User: The target is a phage head-tail adaptor from the Terrabacteria group, and the binder is a 72-residue minibinder.

Target sequence: MALNKFSPEQFNRQAQFGTALPTINPNTGASGTQFKPQFVLWCMPYTRTNTQNVSLLGTDFEDTIQIVIRHNPLIDKGLLVQYQDQLYQIVNLSLDDSNQIVTYDILTLQINERVGKKHG

Starting binder: SRIRRLMIMMIEAIRAGDRPRARYIYNKLIEALSMAIRRGETHLEPIAKRLQDLYMEGDYRGIVELLESAAN

Structure prediction before any mutation:
Amino acid sequence: MALNKFSPEQFNRQAQFGTALPTINPNTGASGTQFKPQFVLWCMPYTRTNTQNVSLLGTDFEDTIQIVIRHNPLIDKGLLVQYQDQLYQIVNLSLDDSNQIVTYDILTLQINERVGKKHG
Amino acid sequence: SRIRRLMIMMIEAIRAGDRPRARYIYNKLIEALSMAIRRGETHLEPIAKRLQDLYMEGDYRGIVELLESAAN
């Protein structure tokens, strides 16, 4: 009897979750932001179908990717996600409630270019 | 405590070579540690950070040593 929608072996990628912290240059007073990771979780990539990808052309979701985690109450749309050396914002968070014992969160991630790159 | 039980379960999963189970328990352990730290148990911050660093490095022996020390 299958208890999980997704194979446990597929949750083998890491994602860092955190916030953008404001920074102030003490010499100039200039403001900025930097990514401050709070925790790392294991996740899996979620692959859209070709039909789904075509339906997103020209929308705000055209350049997004999706990842899956087992449901985690710490995750909300206010968090930034660093995944595969790229910083993302969460533009959609869907609960995959398919009447299973284990439930999943599907995160739709859009590249965040305003907060500093990973080298910082 | 729940954190202690999760630490023991993670050690057992690592020793059994059950990588998918170890990753699942790790996520639950990070959740529990993060919630406790938010409630003011700041002494847990170094443990949570060290655990995450060791896992990112693939240092399973280091993880077992850390968790055994922290669970006792």

Where does the binder sit?

Model: Its second and third helices lie against a largely hydrophobic target strand, Phe39 to Trp42. The site extends to the target's Pro8 and Glu9, in a helix, and Pro73 and Leu74, in a loop. All structures and outcomes here are computed rather than measured. Each candidate is compared with the template, the best design so far.

User: The binder's Arg23 hydrogen-bonds to the target's Phe11 backbone and touches Phe11, Asn12 and Trp42, while its Glu31 meets Pro73 and Leu74. Does Arg23→Tyr/Glu31→Phe improve or worsen binding?

Model: It worsens predicted binding. No reliable pose emerges. The rings may be hard to accommodate, but neither substitution can be blamed alone.

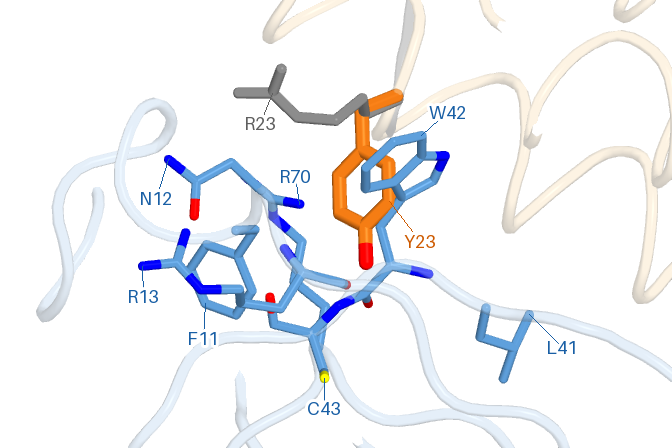
Arg23→Tyr overlaid on the template's pose, with the old side chain gray, the new one orange and target residues, including Phe11, Asn12 and Trp42, blue. The close-ups each come from a single predicted structure, whose polar contacts are dashed; the text goes by what most predictions agree on, which may be fewer bonds.

User: The binder's Pro20 rests against target Pro8 and Glu9. Would you expect Pro20→Arg/Glu31→Leu to destabilise the complex?

Model: Yes, it is predicted to be destabilised. The new contacts are uncertain, and either substitution could be responsible.

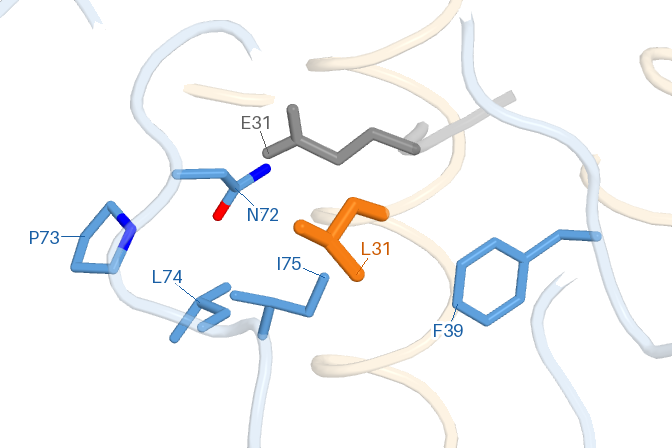
Glu31→Leu near target Asn72, Pro73 and Leu74.

User: In which direction does Arg23→Trp alone, beside target Phe11 and Trp42, push binding?

Model: Downward, in the prediction. The binder has no dependable placement. A bulky, rigid indole may fit poorly where the flexible arginine reaches the target backbone.

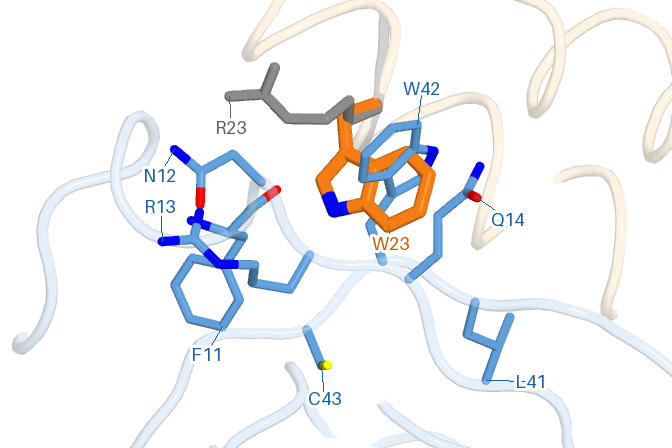
Arg23→Trp overlaid on the template's pose near target Phe11, Asn12 and Trp42.

User: With Glu31→Thr, next to target Pro73 and Leu74, would the binder lose grip?

Model: No, its predicted grip tightens greatly, and this becomes the template. Thr31 keeps both loop contacts and adds a hydrogen bond to target Asn72, although the binder's Ile30 loses its packing against Leu41. A short side chain with a hydroxyl probably suits this loop better than a long, charged one.

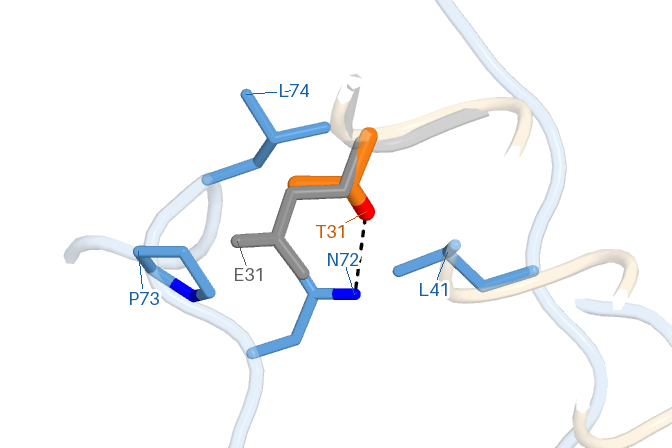
Glu31→Thr with target Asn72, Pro73 and Leu74.

User: The binder's Tyr55, on helix three, lies against target Trp42. Which binds more tightly, Tyr55→Arg or the template?

Model: The template is predicted to. Arg55 still touches Trp42 and gains a hydrogen bond to target Gln14, but the cost of partly burying a charge may outweigh that bond.

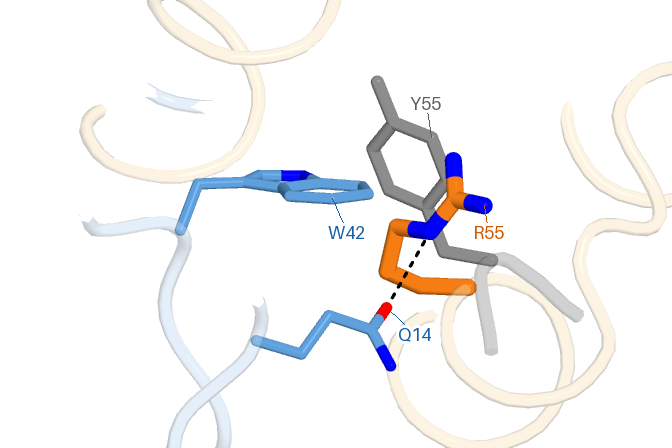
Tyr55→Arg with target Gln14 and Trp42.

User: The binder's Asn27 touches target Leu41 and Trp42 and hydrogen-bonds to the Trp42 backbone. Is binding gained or reduced with Arg23→His/Asn27→Met?

Model: Predicted binding is sharply reduced, with no trustworthy pose. Methionine cannot reproduce the amide's hydrogen bonding, and histidine may fall short of target Phe11, though their effects cannot be separated.

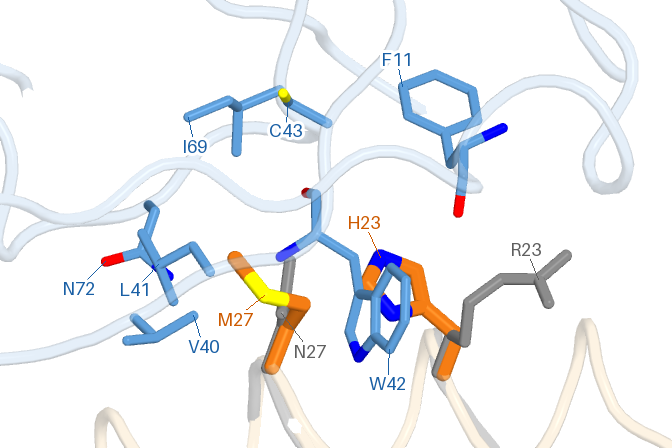
Arg23→His/Asn27→Met overlaid on the template's pose near target Phe11, Leu41 and Trp42.

User: The binder's Tyr26 hydrogen-bonds to the target's Val40 backbone and lies against Val40 and Trp42, while its Ile30 grazes Val40 and Leu41. Does Tyr26→Phe/Ile30→Leu improve or worsen binding?

Model: It worsens predicted binding greatly, leaving the interface unresolved. Phenylalanine keeps the ring but lacks the hydroxyl, so a lost hydrogen bond is a plausible cause. Leucine's different branching may also matter.

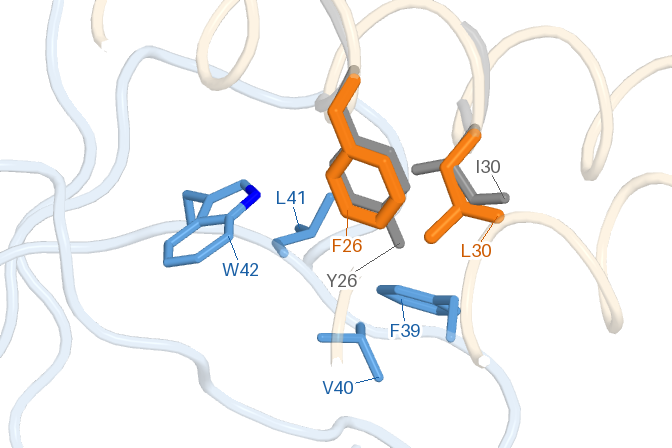
Tyr26→Phe/Ile30→Leu overlaid on the template's pose along target Phe39 to Trp42.

User: Would Tyr26→Leu alone, at that same Val40 contact, destabilise the complex?

Model: Yes, the modelled complex is strongly destabilised, and its geometry is uncertain. This isolates position 26, where leucine removes both ring and hydroxyl, probably sacrificing packing and the backbone bond together.

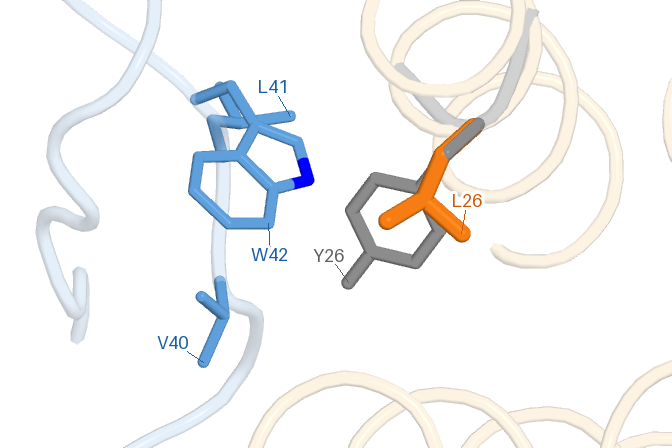
Tyr26→Leu overlaid on the template's pose near target Val40, Leu41 and Trp42.

User: The binder's Thr31 bonds to target Asn72, while its Ile30 only skims the strand. In which direction does Ile30→Leu/Thr31→Ile push binding?

Model: Steeply downward, by prediction, with no clear placement. Isoleucine branches like threonine but has no hydroxyl for Asn72. That may explain the loss, but Ile30→Leu appears in another unfavorable pair and could contribute.

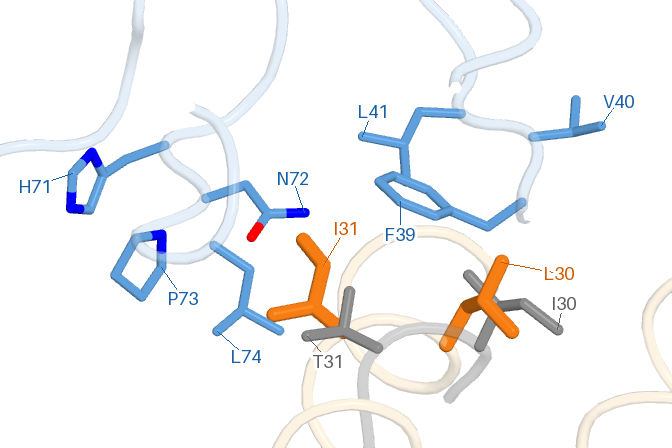
Ile30→Leu/Thr31→Ile near target Leu41, Asn72, Pro73 and Leu74.

User: The binder's Arg38, late in helix two, just brushes target Phe39 and Leu74. Would Arg38→Trp lose grip?

Model: Yes, its predicted grip loosens greatly, and no convincing pose remains. Arginine's light contacts do not explain so large an effect.

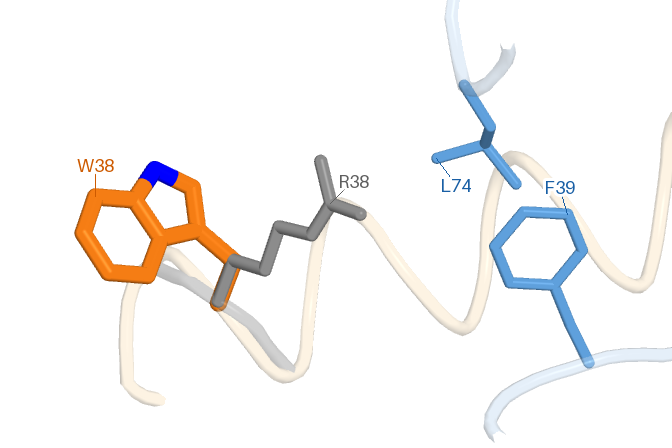
Arg38→Trp overlaid on the template's pose near target Phe39 and Leu74.

User: The binder's Met35 leans on target Pro73. Which binds more tightly, Met35→Val or the template?

Model: Neither; they are predicted to be about equivalent, so the template stays. Val35 only grazes target Leu74, suggesting that methionine's packing here contributes little.

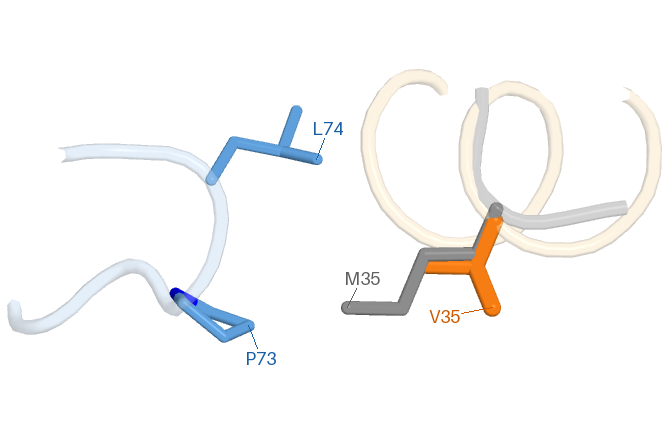
Met35→Val with target Pro73 and Leu74.

User: The binder's Ser34 touches target Leu74, and its Tyr55 touches Trp42. Is binding gained or reduced with Ser34→Met/Tyr55→Val?

Model: Gained, in the prediction, and both substitutions join Thr31 in the template. Met34 reaches target Phe39 as well as Leu74. Val55 stays against Trp42, and its backbone hydrogen-bonds to target Gln14. The binder's Arg23 stops packing against Phe11 but keeps its hydrogen bond. Methionine plausibly covers a hydrophobic patch that serine cannot span, though neither substitution earns the credit alone.

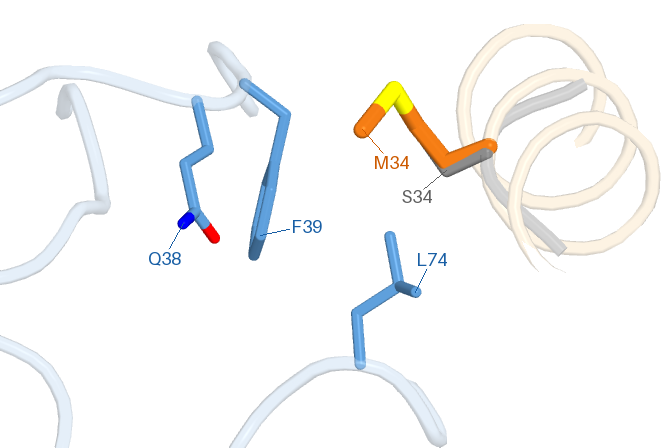
Ser34→Met with target Gln38, Phe39 and Leu74.

User: The binder's Arg21 has no persistent target contact, while its Val55 meets Gln14 and Trp42. Does Arg21→Leu/Val55→Thr improve or worsen binding?

Model: Neither; it looks neutral in the prediction and is not carried forward. Leu21 also lacks a regular partner, and Thr55 keeps valine's contacts, probably because the two have similar shapes and the hydrogen bond uses the binder's backbone.

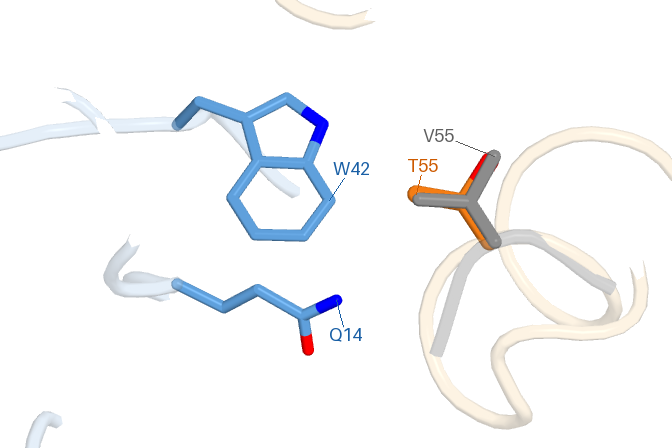
Val55→Thr with target Gln14 and Trp42.

User: The binder's Arg23 still bonds to target Phe11 and touches Asn12 and Trp42. Would you expect Arg23→Asn/Val55→Leu to destabilise the complex?

Model: No, predicted stability stays about the same, and the template stands. Asn23 gives up Phe11 and Asn12 but touches and hydrogen-bonds to Trp42, while Leu55 preserves valine's contacts. One polar interaction may compensate for the other.

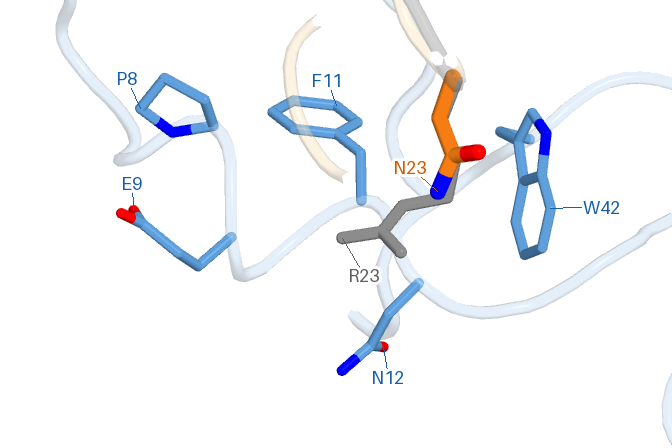
Arg23→Asn near target Phe11, Asn12 and Trp42.

User: In which direction does Arg23→Asn/Asn27→Leu push binding, given Asn27's contacts with target Leu41 and Trp42?

Model: Far downward, as modelled. Leu27 touches target Arg70 instead, losing the bond to the Trp42 backbone, and Asn23 merely rests against Trp42. The binder's Gln52 gains a bond to the target's Gln38 backbone and contact with Val40, apparently without compensating. Since the previous candidate tolerates Asn23, losing the amide at 27 is the likelier cause.

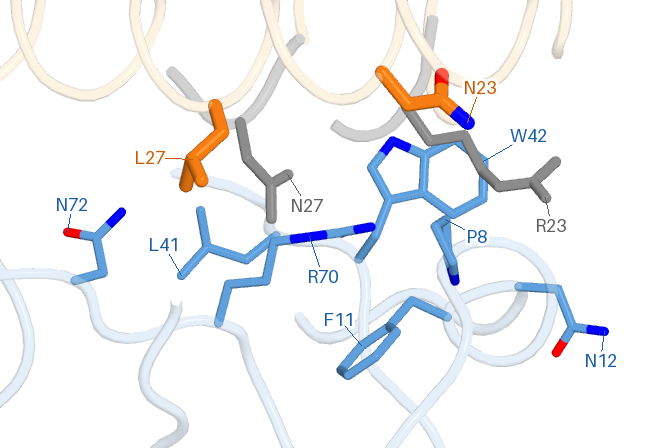
Arg23→Asn/Asn27→Leu near target Leu41, Trp42 and Arg70.

User: The binder's Leu66, on helix four, makes no consistent target contact. Would Leu66→Phe lose grip?

Model: No, its predicted grip is about the same, and the template keeps leucine. Phe66 does not engage the target either, which probably explains the indifference.

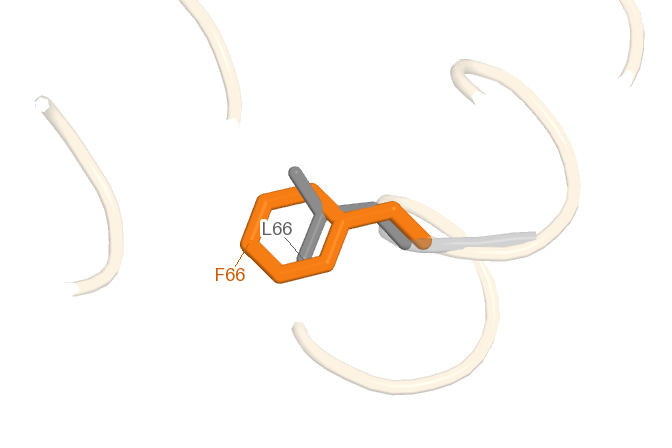
Leu66→Phe, with no target residue close enough to draw.

User: The binder's Asn27 bonds to target Trp42, and its Arg38 now skims Gln38, Phe39 and Leu74. Which binds more tightly, Asn27→Val/Arg38→Leu or the template?

Model: The template, by a wide predicted margin. The candidate cannot be placed reliably. Valine's side chain cannot hydrogen-bond, but position 38 is also sensitive to tryptophan, so both substitutions may contribute.

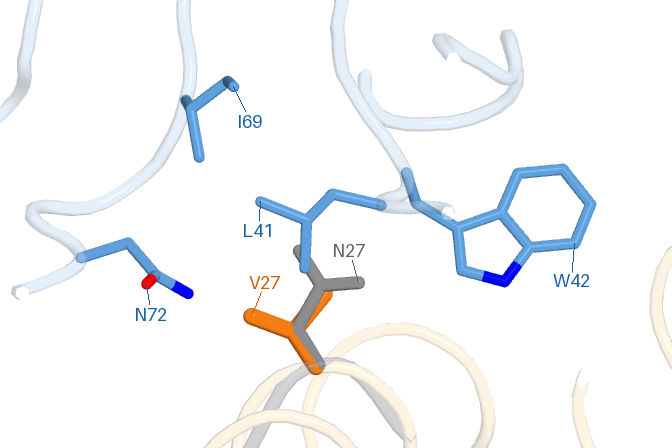
Asn27→Val overlaid on the template's pose near target Leu41, Trp42, Ile69 and Asn72.

User: Is binding gained or reduced with Pro20→Ala, where proline meets target Pro8 and Glu9?

Model: Neither; predicted binding is essentially unchanged, and proline stays. Ala20 touches the same residues, so the ring seems dispensable.

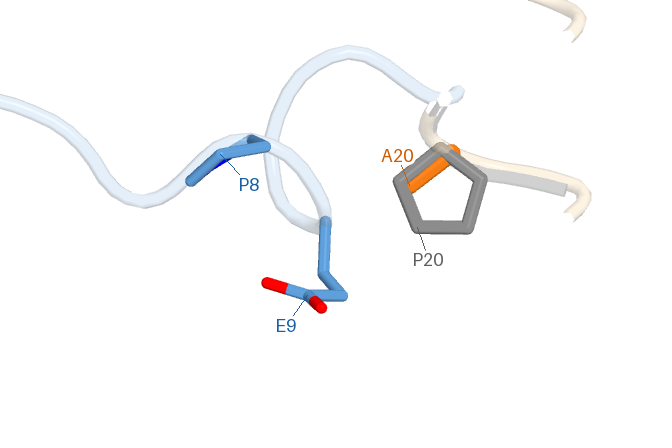
Pro20→Ala with target Pro8 and Glu9.

User: Which design ranks best overall?

Model: The one carrying Glu31→Thr/Ser34→Met/Tyr55→Val. It is predicted to bind far better than the start, with a confidently modelled interface.

Final binder: SRIRRLMIMMIEAIRAGDRPRARYIYNKLITALMMAIRRGETHLEPIAKRLQDLVMEGDYRGIVELLESAAN

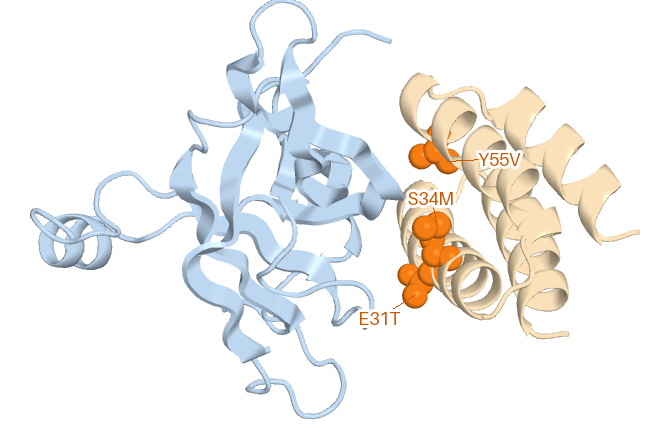
The whole final complex, with the target pale blue, the binder pale orange and the side chains that differ from the start as orange spheres.

User: What does this target want from a binder?

Model: The predictions favor hydrogen bonds to the backbone of the target's strand, surrounded by hydrophobic packing. The binder's Tyr26 and Gln52 bond to Val40, and its Asn27 to Trp42. Tyr26 has direct support from a single substitution, Asn27 from paired ones, and Gln52 only from the modelled structure.

At the target's loop, they favor a small hydroxyl-bearing residue, Thr31, facing Asn72. Binder Met34, spanning Phe39 and Leu74, is favored together with Val55. Position 55 accepts uncharged valine, threonine or leucine against Trp42 in the combinations seen, and position 23 suits a hydrogen-bonding arginine or, alongside Leu55, asparagine. Binder positions 20, 21, 35 and 66 tolerate the substitutions tried.

The predictions argue against tryptophan at 23 or 38, arginine at 55 and leucine at 26. Paired substitutions also suggest avoiding nonpolar replacements at 27 and 31, where the favored side chains supply a hydrogen bond as well as packing.